Scientist: A proline sits exposed in a helix of this target, a DsbA family protein from Actinomycetes, with glutamates close by. What does our 66-residue minibinder put against it?

The target sequence is MDVAENSNVTFTEFLDFECEVCGAVYPVVEELREEYAGRVTFVTRYFPLPGHFNSRTAAIAVEAAAQQGKFEEMYHRMFETQGEWGEQQVSAADRFREFAQELDLDLAAYDDAVADPATEARVQQDYDAASALGATGTPTIFVNDEYIPLTSPDDLRKALDAALEE

The starting binder is QKLYAGIILDPKKDTIKFVPMNVDSLEDGVEFAYYLLKFYLKKGKLTKKMIKNFYKELDKFIKENQ

Folding the sequences together gives this model.
């Protein structure tokens, strides 16, 4: 999540770490974050879809890492390994804990956070916000308060450029 | 609304998966696939086996969309 202190433009992605479209779009978003650094605030919000076996578990793992200042590292790890654990009917919770270990997290604190209902509630708060905005799938992307339908990778750049010229 | 063909990584199996999506044309789909490969190559996330697997999946994508 990037903050641009001198900009009125916010790019918000409601995403599901198990969603293959989110995984395919991840490199596009990462290059936009680099290109628009300092001009656009990039916000990542959780929207784990109920049809995915591991999506809520992945969001909780990322939030647990965030509690130790490692949101970005776990966020990157999830998407860069998505094909290993996604779209499966087998729990990936042990694998996510291995990611936490590899990222040098305090594993006792990680385990406590994963088990804490407050962590799940934090994820649910983002889910409820997406639902209230009418989102039914992922990724759901807004630039400021404008929903951006994702029809090509260039659509995101065009939306950012247009918002920056306002 | 259309999204081009995507790729995601499986580092445990040293493979890449093509994620079938909407495409405007075969050429656009191929171009996007190479864009994503270049991204992961720059990040040092691709093994030689993954790169070989990418070309196998690209051939499949081309056949399925001719």
């Amino acid at each position: 999540m990037d903050v641009a202190e001198n900009s009125n433009v916010t790019f918000t992605e409601f995403l599901d770490f198990e969603c293959e479209v989110c995984g395919a779009v991840y490199p596009v978003v990462e290059e936009l974050r680099e290109e628009y650094a300092g001009r656009v605030t990039f916000v990542t919000r959780y929207f784990p879809l109920p049809g995915h076996f591991n999506s809520r578990t992945a969001a909780i793992a990322v939030e647990a890492a965030a509690q130790q200042g490692k949101f970005e590292e776990m966020y990157h790890r999830m998407f860069e390994t998505q094909g290993e654990w996604g779209e499966q009917q087998v729990s990936a919770a042990d694998r996510f804990r291995e990611f936490a270990q590899e990222l040098d997290l305090d594993l006792a604190a990680y385990d406590d956070a994963v088990a804490d209902p407050a962590t799940e509630a934090r994820v649910q708060q983002d889910y409820d916000a997406a639902s209230a905005l009418g989102a039914t799938g992922t990724p759901t992307i807004f630039v400021n308060d404008e929903y951006i339908p994702l029809t090509s990778p260039d659509d995101l750049r065009k939306a950012l450029d247009a918002a920056l010229e306002e | 609304q259309k999204l081009y063909a995507g790729i995601i990584l499986d580092p445990k199996k040293d493979t890449i998966k093509f994620v079938p999506m909407n495409v405007d044309s075969l050429e656009d789909g191929v171009e996007f696939a190479y864009y994503l490969l270049k991204f992961y190559l720059k990040k040092g996330k691709l093994t030689k086996k993954m790169i070989k697997n990418f070309y196998k999946e690209l051939d499949k994508f081309i056949k399925e969309n001719q």

Colleague: All the structures and outcomes here are predicted by a model, not measured. That proline is Pro27, and the binder's first helix covers it with Leu36, Phe39 and Tyr40. The binder's first strand runs along target Gln82 to Glu84, while its lysines pair with target Glu31 and Glu80.

Scientist: Take the binder substitutions Leu9Phe, Asp10Ser and Phe39Tyr. Leu9 makes a backbone hydrogen bond to target Gly83, Asp10 touches Gly83 and Glu84, and Phe39 lies against target Tyr26, Pro27, Glu30 and Glu31.

Colleague: That mutant ranks far worse than the start. It has no reliable docked position, so contacts cannot explain why.

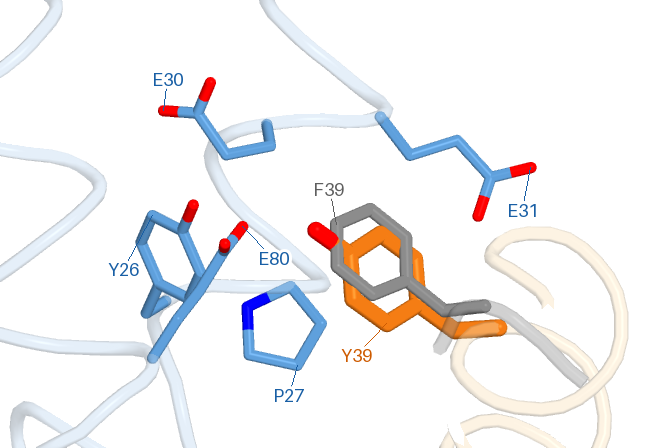
Phe39Tyr near target Tyr26, Pro27 and Glu31, with the old side chain gray, the new one orange and target residues blue. Throughout, dashed lines are the polar contacts of just the one model drawn; a bond that most other predictions lack is treated as absent in the text.

Scientist: What about Asp10Glu, Leu36Phe and Phe39Lys? Leu36 rests on target Pro27, next to Phe39.

Colleague: It comes out far behind in the prediction, again with uncertain placement. Altering two residues over the proline may spoil the fit.

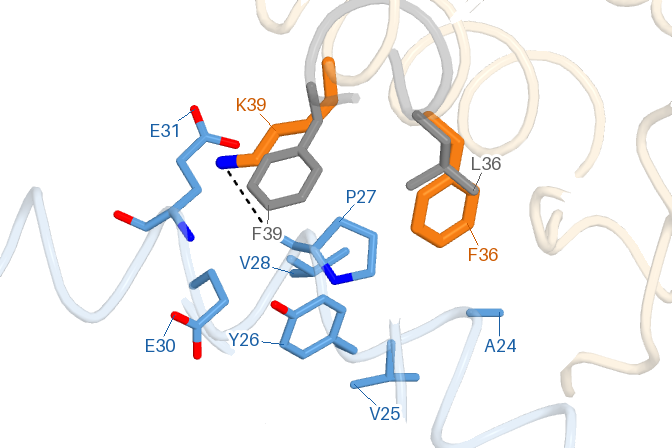
Phe39Lys and Leu36Phe near target Ala24, Pro27 and Glu31.

Scientist: And Val23Leu, Tyr35Phe and Leu36Asn? Val23, in the second strand, has no lasting contact, while helical Tyr35 meets target Val28 and Glu31.

Colleague: This ranks better and becomes the current lead, carrying all three forward. Phe35 adds target Pro27 to its contacts, Asn36 stays on Pro27, and Leu23 grazes Thr151. Binder Phe32 also reaches target Ala24. The helix may sit more snugly, though no single substitution can take the credit.

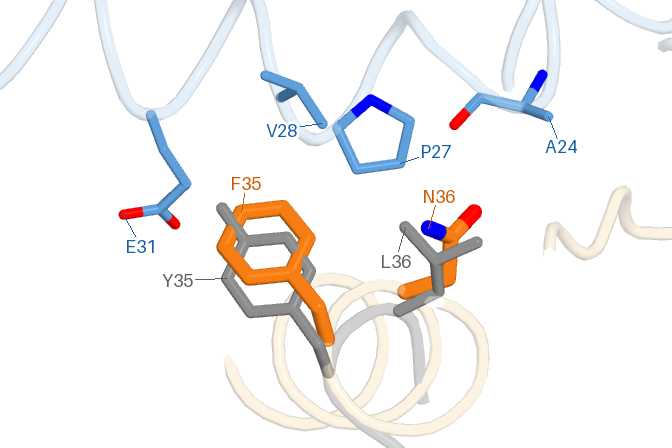
Tyr35Phe and Leu36Asn beside target Ala24, Pro27, Val28 and Glu31.

Scientist: On that lead, try Gly6Asn, Asp10Ser and Phe35Trp. Gly6, in the first strand, only brushes target Ala24.

Colleague: It is far inferior by the score. Asn6 meets Ala24, but Ser10 loses target Glu84, and Trp35 exchanges Pro27 for Pro153. Binder Val19 and Phe32 leave Ala24, so the added bulk may displace the binder.

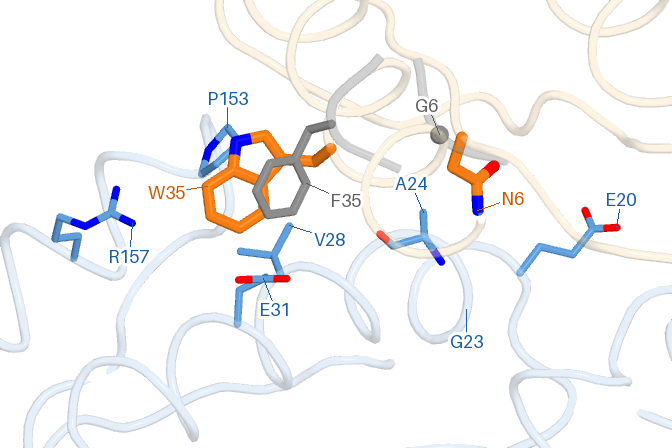
Phe35Trp and Gly6Asn near target Ala24, Val28 and Pro153.

Scientist: How do Asp10Tyr, Phe32Ile and Phe39Met fare? Phe32, in the helix, covers target Ala24, Val28 and Pro153.

Colleague: They are computed to be highly unfavorable, with no dependable binding arrangement. Removing both helix rings could weaken the nonpolar face, but Tyr10 is also a suspect.

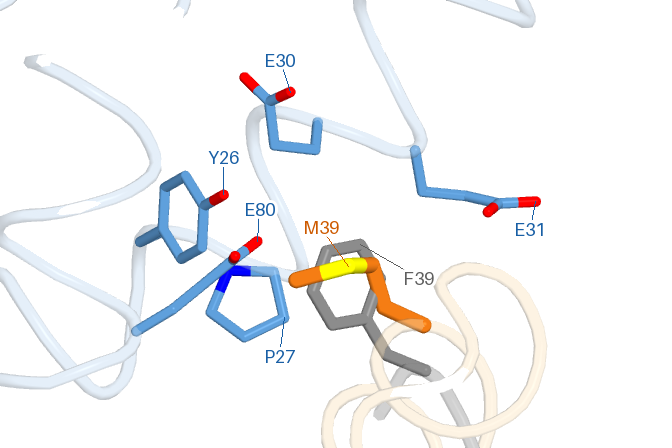
Phe39Met near target Tyr26, Pro27, Glu30 and Glu31.

Scientist: Consider Phe35Arg, Phe39Leu and Lys43Leu. Both phenylalanines touch target Pro27 and Glu31, and Lys43 forms a salt bridge with Glu80.

Colleague: The mutant ranks far worse. Arg35 pairs with target Asp154 and hydrogen-bonds to the Pro153 backbone, but Leu39 retains only Pro27. Leu43 cannot pair with Glu80, and binder Lys42 loses target Glu31. Those losses plausibly outweigh the gains.

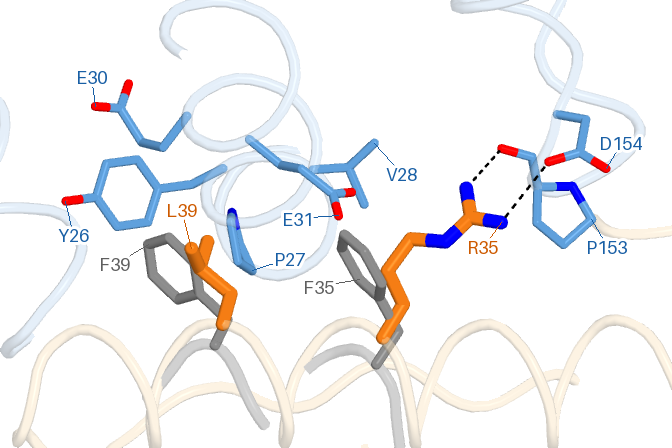
Phe35Arg and Phe39Leu near target Pro27, Pro153 and Asp154.

Scientist: What of Ile8Arg, Val19Ile and Lys42Tyr? On the strands, Ile8 contacts target Glu20, Gly23, Gln82 and Gly83, and Val19 contacts Glu20 and Ala24. Lys42 pairs with target Glu31.

Colleague: That comes out well behind the lead. Arg8 forms a salt bridge with Glu20 but leaves Gly23 and Gln82. Ile19 keeps the same partners, and Tyr42 finds none. Glycines leave the target's backbone exposed, which may suit a compact nonpolar group better than a long charged one.

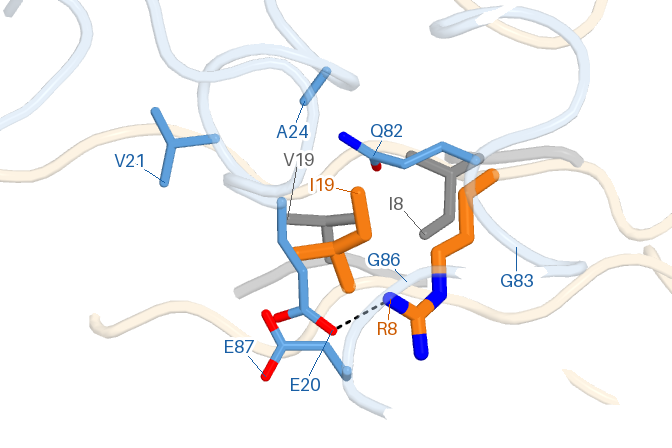
Ile8Arg and Val19Ile near target Glu20, Ala24, Gln82 and Gly83.

Scientist: Then Asp10Ile, Met21Ala and Phe35His? Met21, in the second strand, touches target Val21.

Colleague: It ranks worse. His35 keeps the phenylalanine's contacts and hydrogen-bonds to target Glu31, but binder Phe39 and Lys42 lose that glutamate. Ile10 drops Glu84, and Ala21 seems too short to reach Val21. One hydrogen bond may not repay so much.

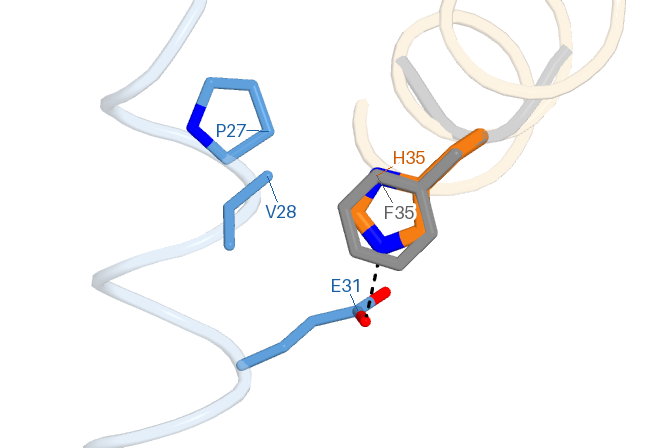
Phe35His beside target Pro27, Val28 and Glu31.

Scientist: Suppose we take Pro20Ile, Lys42Val and Lys43Gln. Pro20, in the second strand, skims target Glu20 and Val21, and the lysines pair with Glu31 and Glu80.

Colleague: By the score it is much inferior, and its placement is unreliable. Removing two positive charges opposite an acidic surface could hurt, as could reshaping the strand.

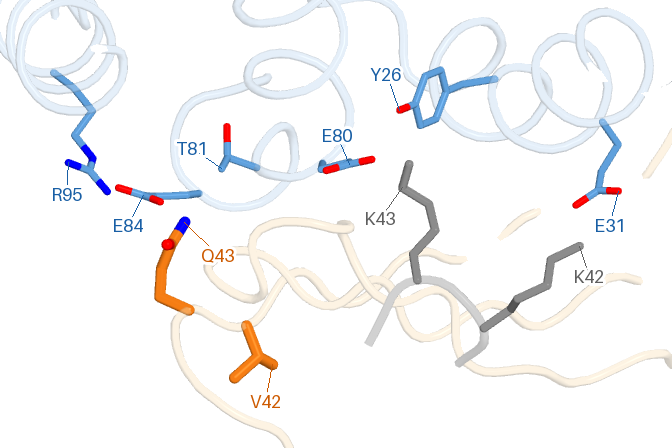
Lys42Val and Lys43Gln, overlaid on the earlier design's pose, near target Glu31 and Glu80.

Scientist: And Met21Ala, Tyr40Gly and Lys45Tyr? Tyr40 lies on target Tyr26 and Pro27, and Lys45, in a loop, pairs with Glu80.

Colleague: The combination is computed to be very unfavorable, with no trustworthy complex. Glycine removes the ring and tends to destabilize helices, which might contribute.

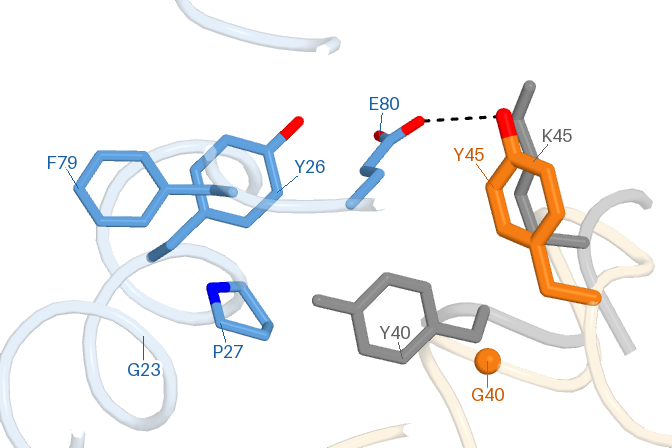
Tyr40Gly and Lys45Tyr near target Tyr26, Pro27 and Glu80.

Scientist: How about Pro11Ile, Phe35Glu and Tyr40Met? Pro11, in a loop, touches target Thr81, and the two rings share Pro27.

Colleague: This ranks far worse. Ile11 keeps Thr81, but Glu35 sits near the like charge of target Glu31, and Met40 scarcely reaches Pro27. Binder Ile8 and Asp10 also leave target Gly83. Repulsion and thinner packing are both plausible causes.

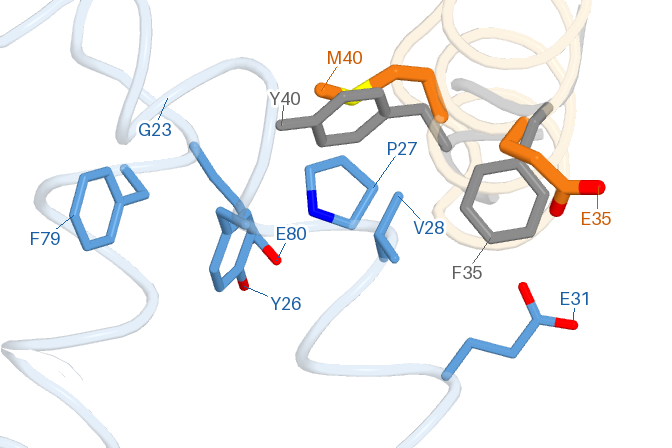
Phe35Glu and Tyr40Met near target Tyr26, Pro27 and Glu31.

Scientist: What happens with Asp10Gly, Phe35Tyr and Tyr40Leu, at those same ring positions and the strand's contact with target Gly83 and Glu84?

Colleague: It comes out far behind. Gly10 hardly meets Gly83, Tyr35 misses Pro27, and Leu40 has no stable partner. Binder Leu9 loses its backbone hydrogen bond too. Despite new contacts at target Leu150 and Thr151, the binder appears to peel away from Gly83.

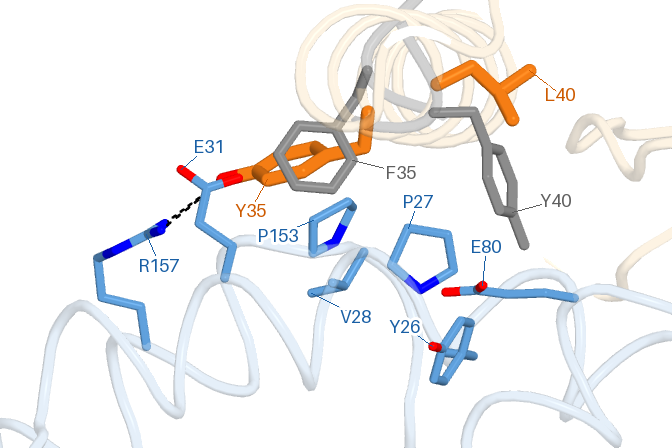
Phe35Tyr and Tyr40Leu near target Tyr26, Pro27 and Val28.

Scientist: Take Phe32Trp, Phe35Val and Phe39Val. Together those helix rings cover the target from Ala24 to Glu31, plus Pro153.

Colleague: It ranks about level, and the lead stays. Trp32 spreads over target Val25, Val28, Leu150, Ser152 and Pro153. Val35 touches Pro153, and Val39 keeps Pro27 and Glu31. The larger ring may compensate for the smaller valines, as may a new salt bridge from binder Lys43 to target Glu30.

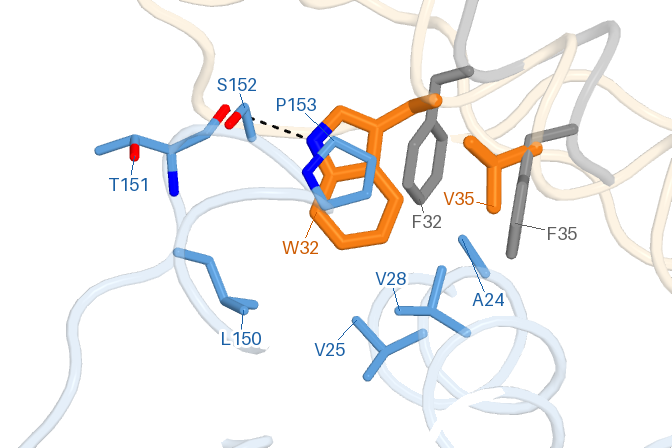
Phe32Trp and Phe35Val near target Val25, Val28, Leu150 and Pro153.

Scientist: And Ile8His, Asn22Thr and Phe39His? Ile8 spans target Glu20 to Gly83, Phe39 covers Pro27 and its neighbors, and Asn22, in the second strand, grazes Thr151.

Colleague: That is far inferior by the score. His8 hydrogen-bonds to target Gln82 and the Glu20 backbone but leaves Gly83. His39 bonds to Glu31 but leaves Tyr26, and Thr22 makes no lasting contact. Binder Lys17 and Lys43 lose their bridges to target Glu20 and Glu80. Polar groups pay to shed water, so the new bonds may yield little.

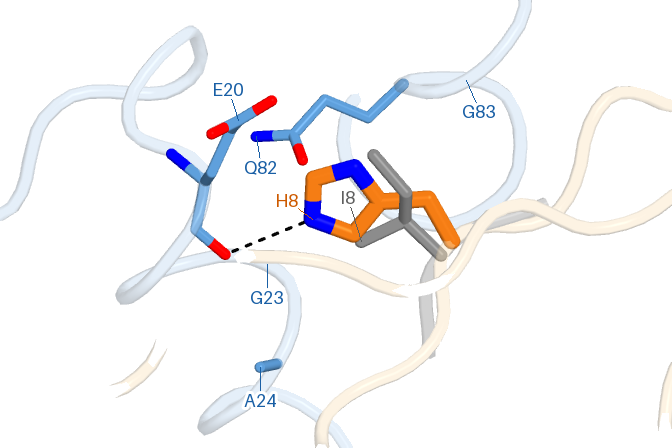
Ile8His near target Glu20, Gly23 and Gln82.

Scientist: What if Ile8His comes with Lys12Arg and Phe35Tyr? Lys12, in a loop, rests against target Glu84.

Colleague: It ranks worse. His8 bonds to target Gln82, Arg12 pairs with Glu84, and Tyr35 bonds to Arg157 while leaving Pro27. However, binder Leu9 loses its backbone bond to Gly83, and Pro11 leaves Thr81. The strand's seating may matter more than the added polar contacts.

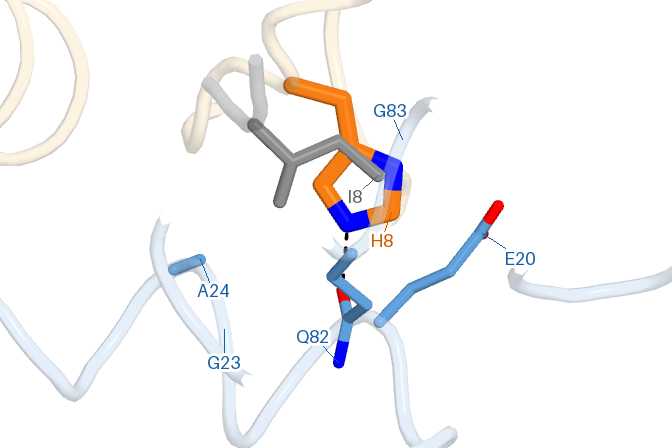
Ile8His beside target Glu20, Gln82 and Gly83.

Scientist: Consider Phe35Arg, Leu37Ala and Lys45Leu. Phe35 touches target Pro27, Val28 and Glu31, helical Leu37 has no regular partner, and Lys45 pairs with Glu80.

Colleague: This comes out ahead in the prediction and becomes the current lead. Arg35 forms a salt bridge with target Asp154, Leu45 lies against Glu80, and Ala37 stays off the interface. Binder Asp24 gains a backbone hydrogen bond to target Thr151, though Lys42 loses its bridge. Unlike the earlier Arg35 mutant, this one retains Phe39 and Lys43, which may let the new ion pair pay off. The other two substitutions could also contribute.

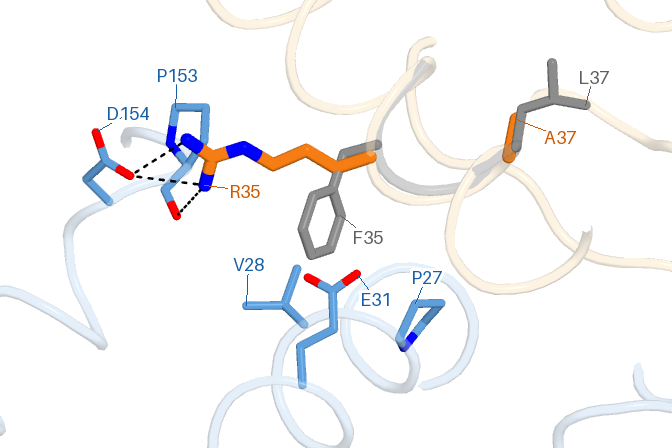
Phe35Arg and Leu37Ala near target Val28, Pro153 and Asp154.

Scientist: Which design is best overall?

Colleague: That one, with Val23Leu, Tyr35Arg, Leu36Asn, Leu37Ala and Lys45Leu relative to the start. It ranks far better than the starting design, and its interface is predicted with confidence.

Its sequence is QKLYAGIILDPKKDTIKFVPMNLDSLEDGVEFAYRNAKFYLKKGLLTKKMIKNFYKELDKFIKENQ

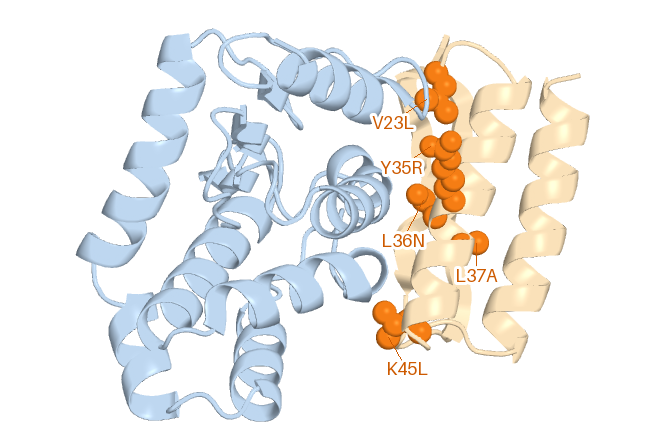
The whole final complex, with the target pale blue, the binder pale orange and side chains that differ from the start as orange spheres.

Scientist: So what does this target want from a binder?

Colleague: The predictions favor aromatic cover of its exposed helix, with binder Phe39 and Tyr40 over target Tyr26 and Pro27, and a large ring at 32 over Val28 and Pro153. Smaller residues at 39 hold level only in the mutant containing Trp32. Binder Asn36 fits between these rings, hydrogen-bonding to the target's Ala24 backbone.

They also favor a closely seated strand, with nonpolar Ile8 against target Gly23 and Gly83, the Leu9 backbone bonded to Gly83, and Asp10 beside Glu84. At the edges, positive side chains suit the acidic surface: binder Arg35 for target Asp154, and Lys43 for Glu80.

Since the substitutions come in groups, the warnings are inferences. Avoid negative charge at binder position 35, removing the ring at 40, and gaining polar contacts at the expense of the packing around target Pro27 and Gly83.